The binder covered a surface of the target where helices meet strands, a patch of hydrophobic side chains bordered by arginines on the helical side and by acidic residues on the other. The target was the GIY-YIG domain of UvrABC system protein C from Haloquadratum walsbyi, and the binder was an 85-residue miniprotein that engaged it through its second and third helices. All structures and outcomes here were predicted by computation, and none was measured.

Target sequence: AEPGVYQFLEDNTVRYVGKALELRDRVRSYADPRSERIRQMVARADDIDIALTETETQALLLEANLIKRHQPRYNV

Starting binder: MSEEEKEEARRRFEKAMDRAIRKVRRLIERGGASADDVIDSIEDEMDELQEIIDEFEDDREFEKELRRAFMKFILVVLQLIFASQ

Folding the sequences together gives this model.
């Protein structure tokens, strides 16, 4: 899997930051009907941006920095 | 990889996404399908999309373009699932 970070956007505002680019594995977690937070994030998102990294450590650091910077609404 | 090869990859990618979306809509229309049922129904298309992405692993900018499209496709699928609930 290619390490990296993705961002769900609403009106060009970063609303959620996630790690890992194994897209098949992520789709089931996002489809969980018990997570109202994730449902709202998915329902409102209109765009996605991604950044690929060379290592998993770089992805972890980038994710943490983007969360700190943007304070995305749907991250815990 | 040539621009011609990239355009063909975009067409193949789009065709696979369209097939998957049609499957999802039909399954939802019938009713009774769980989110897992919907995701299972498009496993072949998701495999195909990943195989296309893998063809361009040495072109980081085009690979990024294809992965972004795949994520947008995943977003559409999830939105269809949630709208059906």
């Amino acid at each position: 899997a290619e390490p990296g970070v993705y961002q769900f956007l609403e009106d060009n505002t970063v609303r959620y930051v996630g790690k890992a680019l194994e897209l098949r594995d992520r789709v089931r977690s996002y489809a969980d009907p018990r997570s109202e937070r994730i449902r709202q994030m998915v329902a409102r998102a209109d765009d996605i941006d991604i950044a690929l990294t060379e290592t998993e450590t770089q992805a972890l650091l980038l994710e943490a920095n983007l969360i700190k910077r943007h304070q995305p609404r749907y991250n815990v | 990889m040539s621009e011609e090869e990239k355009e063909e990859a975009r067409r193949r990618f789009e065709k696979a996404m369209d097939r998957a979306i049609r499957k999802v809509r039909r399954l939802i229309e019938r009713g009774g399908a769980s989110a897992d049922d919907v995701i299972d129904s498009i496993e072949d298309e998701m495999d195909e999309l990943q195989e296309i992405i893998d063809e361009f692993e040495d072109d980081r900018e085009f690979e990024k373009e294809l992965r972004r499209a795949f994520m947008k496709f995943i977003l559409v699928v999830l939105q269809l699932i949630f709208a059906s609930q």

Each round changed one or two binder residues in the running best, initially this starting design, and was judged against it.

## Round 1: Asp36

Serine in place of Asp36 left the modelled interaction about the same, and was not kept. On the second helix, a salt bridge to target Arg28 gave way to hydrogen bonds with that arginine, which may have compensated.

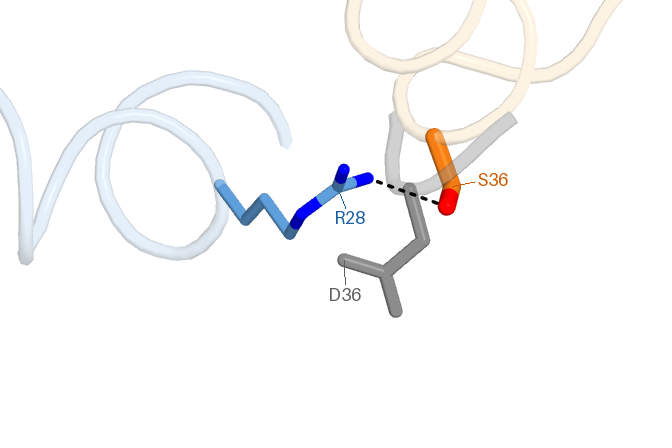
Serine (orange) in place of Asp36 (gray), beside target Arg28 (blue). The close-ups each come from a single predicted structure, whose polar contacts are dashed; the text follows the consensus of the predictions, so the two can differ.

## Round 2: Arg67 and Ile74

Methionine in place of Arg67 and leucine in place of Ile74 made no appreciable difference, and were dropped. Both third-helix positions exchanged packing partners: the first traded target Glu2 for Ile50, the second target Val27 for Leu23.

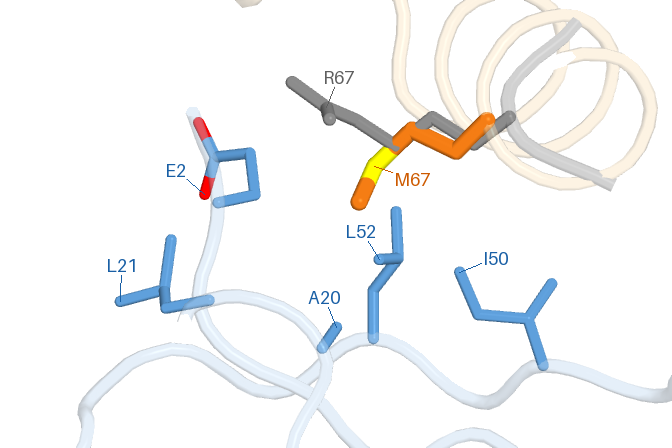
Methionine in place of Arg67, with target Glu2, Ile50 and Leu52.

## Round 3: Phe82

Histidine in place of Phe82 strengthened the modelled interaction and entered the running best. Near the end of the third helix, the new ring still lay against target Ala31, Arg39 and Val42, but added a hydrogen bond to the backbone of target Tyr30. Phenylalanine's ring cannot form that bond, which plausibly explained the gain.

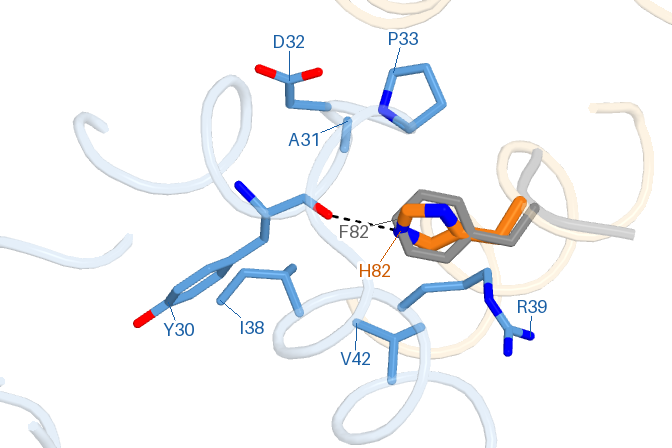
Histidine in place of Phe82, with target Tyr30, Ala31, Arg39 and Val42.

## Round 4: Arg67 and Ile81

With alanine in place of Arg67 and tyrosine in place of Ile81, the modelled interaction held steady, and neither was kept. Alanine gave up a backbone hydrogen bond to target Glu2 and most of arginine's packing, while tyrosine only grazed target Ala31. The lost contacts seemed dispensable.

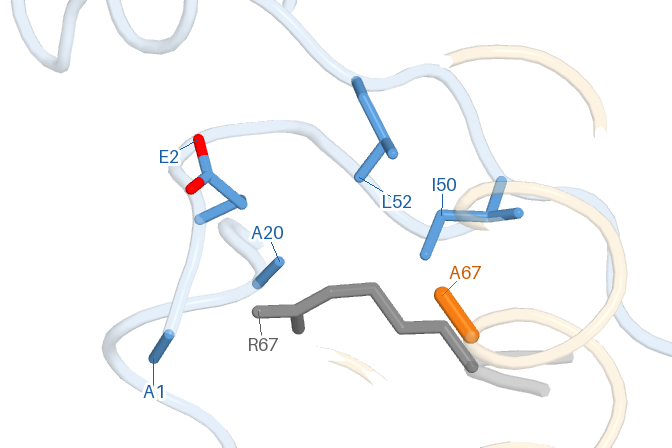
Alanine in place of Arg67, with target Glu2, Ile50 and Leu52.

## Round 5: Met46 and Arg68

Lysine in place of both Met46 and Arg68 weakened the modelled interaction, and the pair was discarded. Position 46, on the second helix, lost its packing against target Arg24. Position 68, on the third, moved its salt bridge from target Asp47 to Asp49 and lost a backbone hydrogen bond to target Ile48.

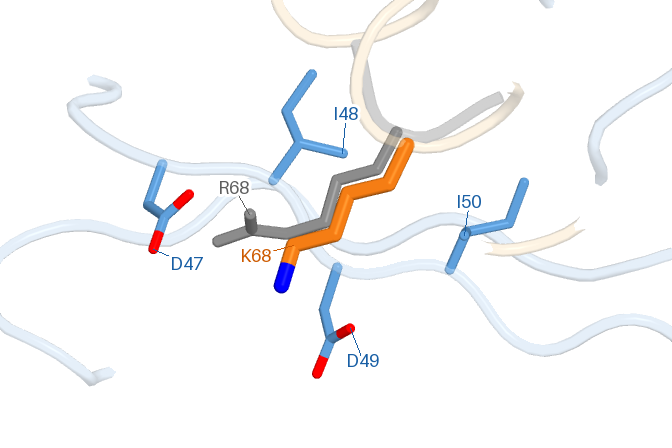
Lysine in place of Arg68, with target Asp47, Ile48 and Asp49.

## Round 6: Arg68 and Gln79

Lysine in place of both Arg68 and Gln79 made the modelled interaction stronger, and both were carried forward. Binder Lys79 kept glutamine's hydrogen bonds to the backbone of target Val42 and Ala45 and added one to Ala43. Binder Lys68 lost arginine's salt bridge and hydrogen bond. Lysine suits the exposed carbonyls at a helix end, so position 79 was the likelier contributor, although it was not tested alone.

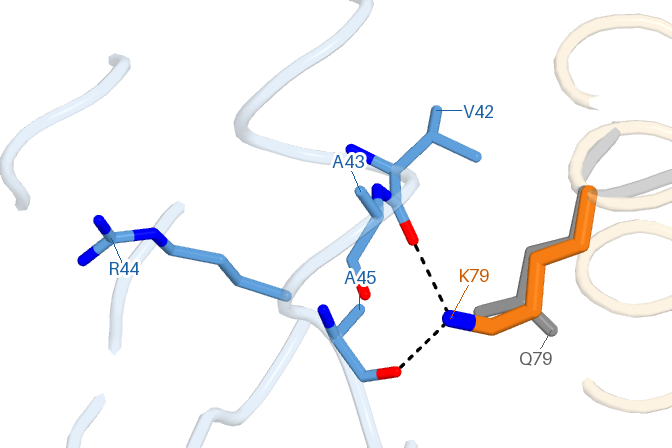
Lysine in place of Gln79, with target Val42, Ala43 and Ala45.

## Round 7: Gln50 and Lys64

Glutamate in place of Gln50 and arginine in place of Lys64 gave a slightly stronger modelled interaction and a new running best. Position 50, previously just brushing the target, formed a salt bridge with target Arg24. Arginine retained the packing against target Ile50, bonded to its backbone and paired with target Asp49. Either charge match could have helped.

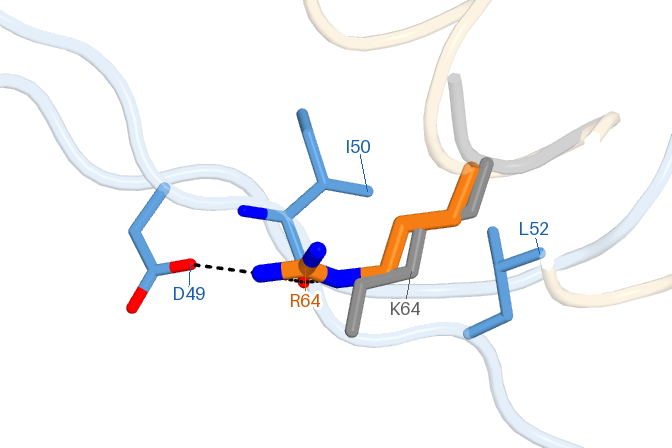
Arginine in place of Lys64, with target Asp49, Ile50 and Leu52.

## Round 8: Glu50 and His82

Glutamine in place of Glu50 and phenylalanine in place of His82 made the modelled interaction far weaker, and were rejected. These reversions removed the salt bridge to target Arg24 and the backbone hydrogen bonds to target Tyr30 and Ala31, so both losses may have mattered.

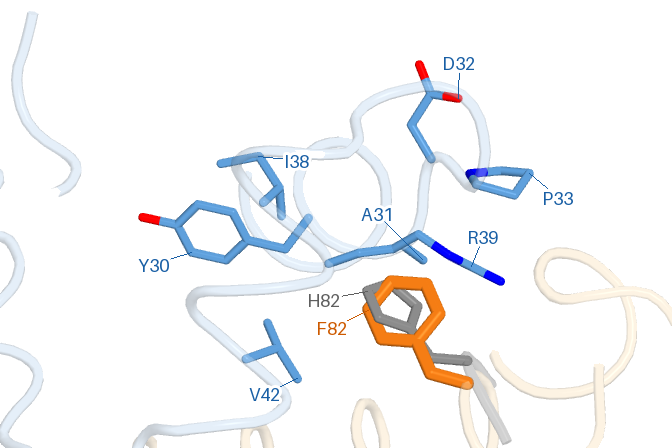
Phenylalanine in place of His82, with target Tyr30, Ala31 and Ile38.

## Round 9: Glu63 and Arg64

Arginine in place of Glu63 and glutamine in place of Arg64 had essentially no effect, and the running best stood. Position 63 turned a like-charge approach to target Glu2 into a salt bridge, while position 64 left target Asp49 and Ile50 for Leu52. Gain and loss perhaps cancelled.

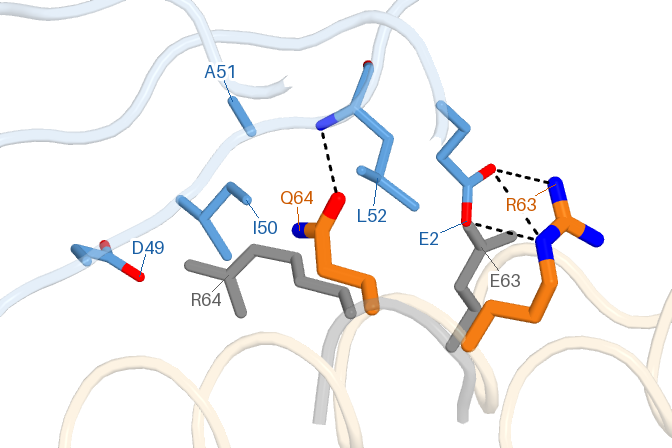
Arginine in place of Glu63 and glutamine in place of Arg64, with target Glu2, Asp49 and Leu52.

## Round 10: Arg60 and His82

With lysine in place of Arg60 and phenylalanine in place of His82, the modelled interaction became weaker, and neither was retained. Lysine still paired with target Glu2 but lost target Glu54 and Thr53. Phenylalanine packed broadly, yet again lacked histidine's hydrogen bonds.

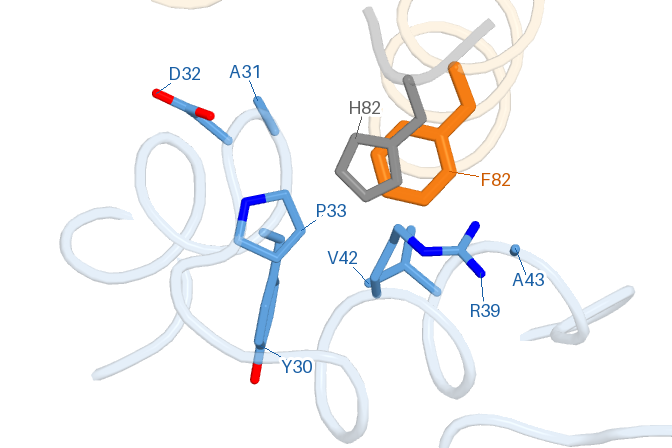
Phenylalanine in place of His82, with target Tyr30, Pro33 and Ala43.

## Round 11: Glu63 and Arg64

Alanine in place of Glu63 and leucine in place of Arg64 strengthened the modelled interaction slightly, and both joined the running best. Alanine made no lasting contact but removed a negative charge near target Glu2. Leucine rested on target Leu52, while binder Lys68 took over the salt bridge to target Asp49. Reduced repulsion or hydrophobic packing could have accounted for the gain.

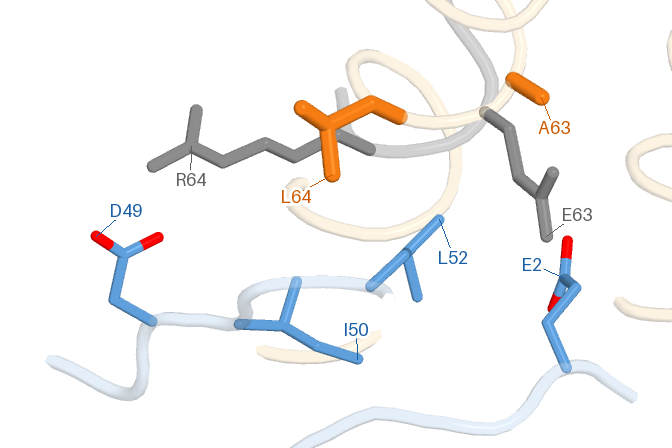
Alanine in place of Glu63 and leucine in place of Arg64, with target Glu2, Asp49 and Leu52.

## Round 12: Leu75 and Gln85

Valine in place of Leu75 and tyrosine in place of Gln85 weakened the modelled interaction and were set aside. The shorter valine still touched target Phe8 and Ile48 but no longer reached Ala45, Asp46 or Asp47. The binder's terminal residue met target Pro33 either way, making poorer filling at position 75 the likelier cause.

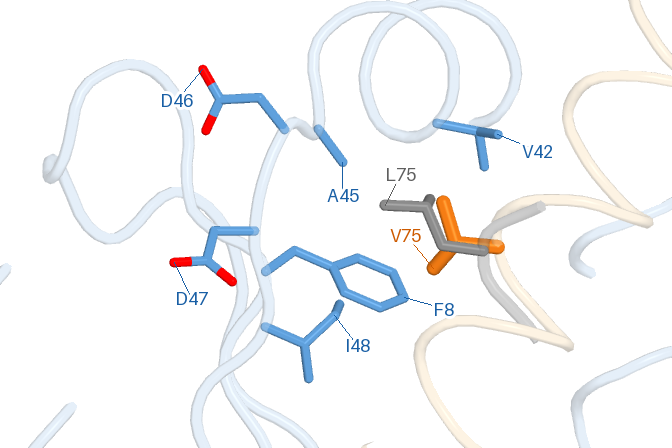
Valine in place of Leu75, with target Phe8, Ala45 and Ile48.

## Round 13: Met46 and His82

Lysine in place of Met46 and phenylalanine in place of His82 produced a weaker modelled interaction, so the running best remained. Lysine put a positive charge beside target Arg24, where methionine had packed, and phenylalanine forfeited the bond to target Tyr30. Either could have hurt.

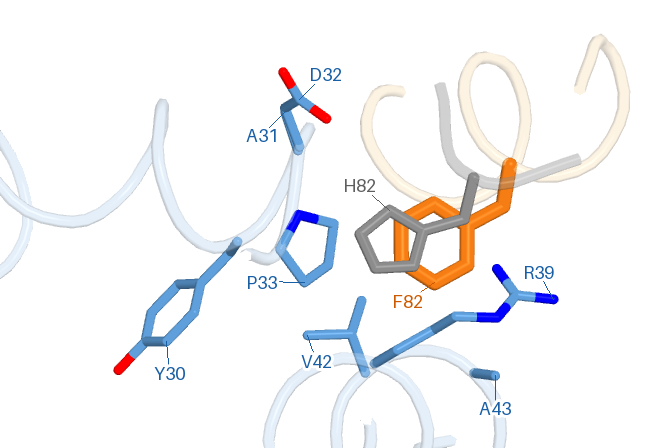
Phenylalanine in place of His82, with target Tyr30, Arg39 and Val42.

## Round 14: Ile39 and Met71

With glutamate in place of Ile39 and phenylalanine in place of Met71, the modelled interaction was far weaker, and both were dropped. Glutamate lost most of isoleucine's packing against target Val27, Arg28 and Ala31, and binder Asp40 lost its salt bridge to that arginine. Phenylalanine retained methionine's contacts with target Tyr6, Leu23, Ile48 and Ile50 and added Ala20. Charge at a hydrophobic site was a plausible cause, though the ring's bulk could not be excluded.

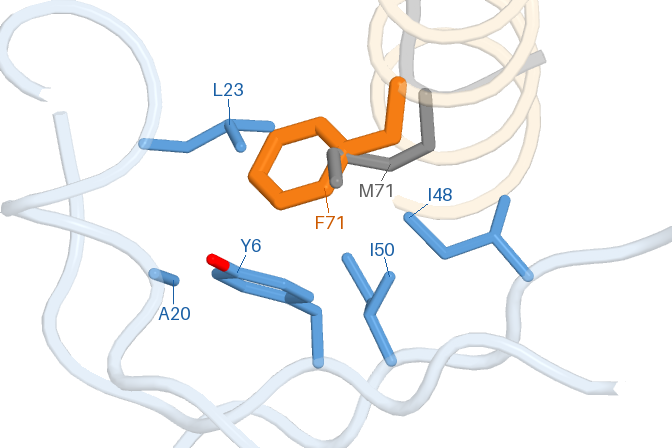
Phenylalanine in place of Met71, with target Tyr6, Ala20, Leu23 and Ile48.

## Round 15: Lys72 and His82

Arginine in place of Lys72 and phenylalanine in place of His82 left the modelled interaction roughly unchanged, and were not adopted. Arginine preserved the salt bridge to target Asp47. The bond to target Tyr30 disappeared again, and the contacts did not explain why this was tolerated here.

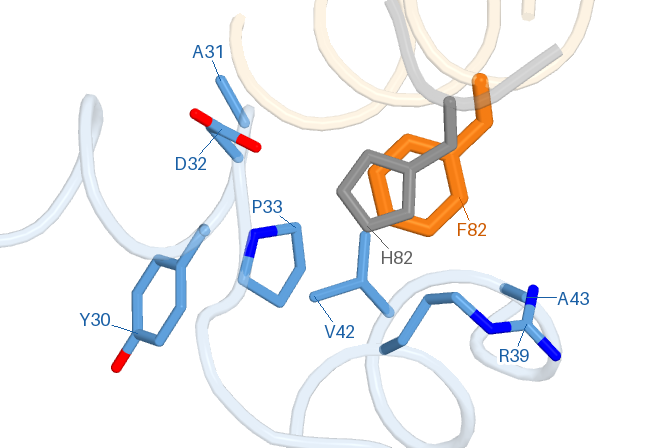
Phenylalanine in place of His82, with target Tyr30, Ala31 and Pro33.

## Round 16: Lys79 and His82

Arginine in place of Lys79 and phenylalanine in place of His82 weakened the modelled interaction greatly, and were discarded. Arginine lost the backbone hydrogen bond to target Ala43, and phenylalanine the one to target Tyr30, probably loosening this end of the third helix.

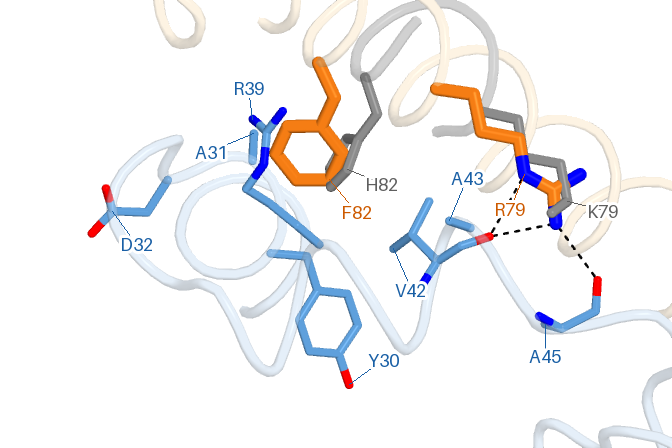
Arginine in place of Lys79 and phenylalanine in place of His82, with target Tyr30, Val42 and Ala43.

## Round 17: Lys72 and His82

Methionine in place of Lys72 and leucine in place of His82 gave a much weaker modelled interaction, and neither was kept. Methionine touched target Asp47 but could not form a salt bridge. Leucine lost the bond to target Tyr30 and the packing against target Ile38 and Arg39, suggesting that hydrophobic contact could not replace both polar links.

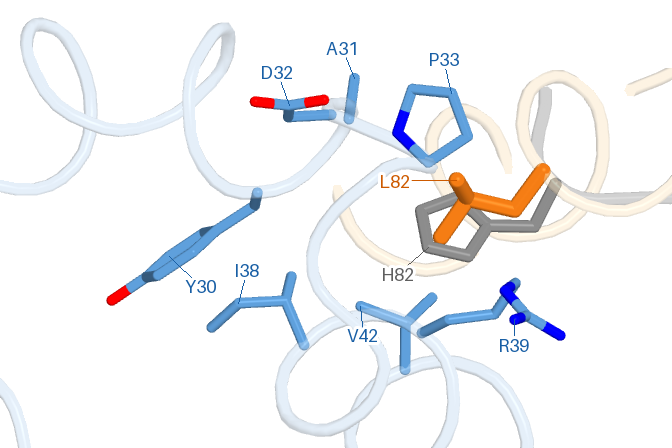
Leucine in place of His82, with target Tyr30, Ile38 and Arg39.

## What the predictions favored

The best design overall came from round 11, with a modelled interaction far stronger than the starting one. It carried the new residues Glu50, Ala63, Leu64, Lys68, Lys79 and His82.

Final binder: MSEEEKEEARRRFEKAMDRAIRKVRRLIERGGASADDVIDSIEDEMDELEEIIDEFEDDREFALELRKAFMKFILVVLKLIHASQ

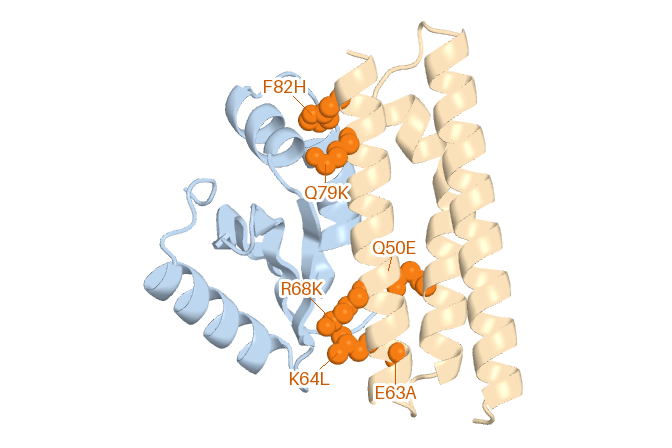
The final complex, with the target pale blue, the binder pale orange and side chains that differ from the start as orange spheres.

The predictions favored a hydrophobic centre, with binder Ile39, Met71, Leu75 and Leu78 covering the target's helices and strands. Complementary charges surrounded it: second-helix acids faced target Arg24 and Arg28, while binder Lys68 and Lys72 faced target Asp49 and Asp47. They also favored side chains that bonded to the target's backbone, namely lysine at position 79 and histidine at 82, the latter being the only gain traced to a single change. Binder positions 36, 63, 64 and 67 tolerated varied chemistry.

Judging from paired changes, the predictions argued against a positive charge at binder position 46, an acid at 39, a shorter side chain at 75 and, in most combinations, a purely hydrophobic residue at 82.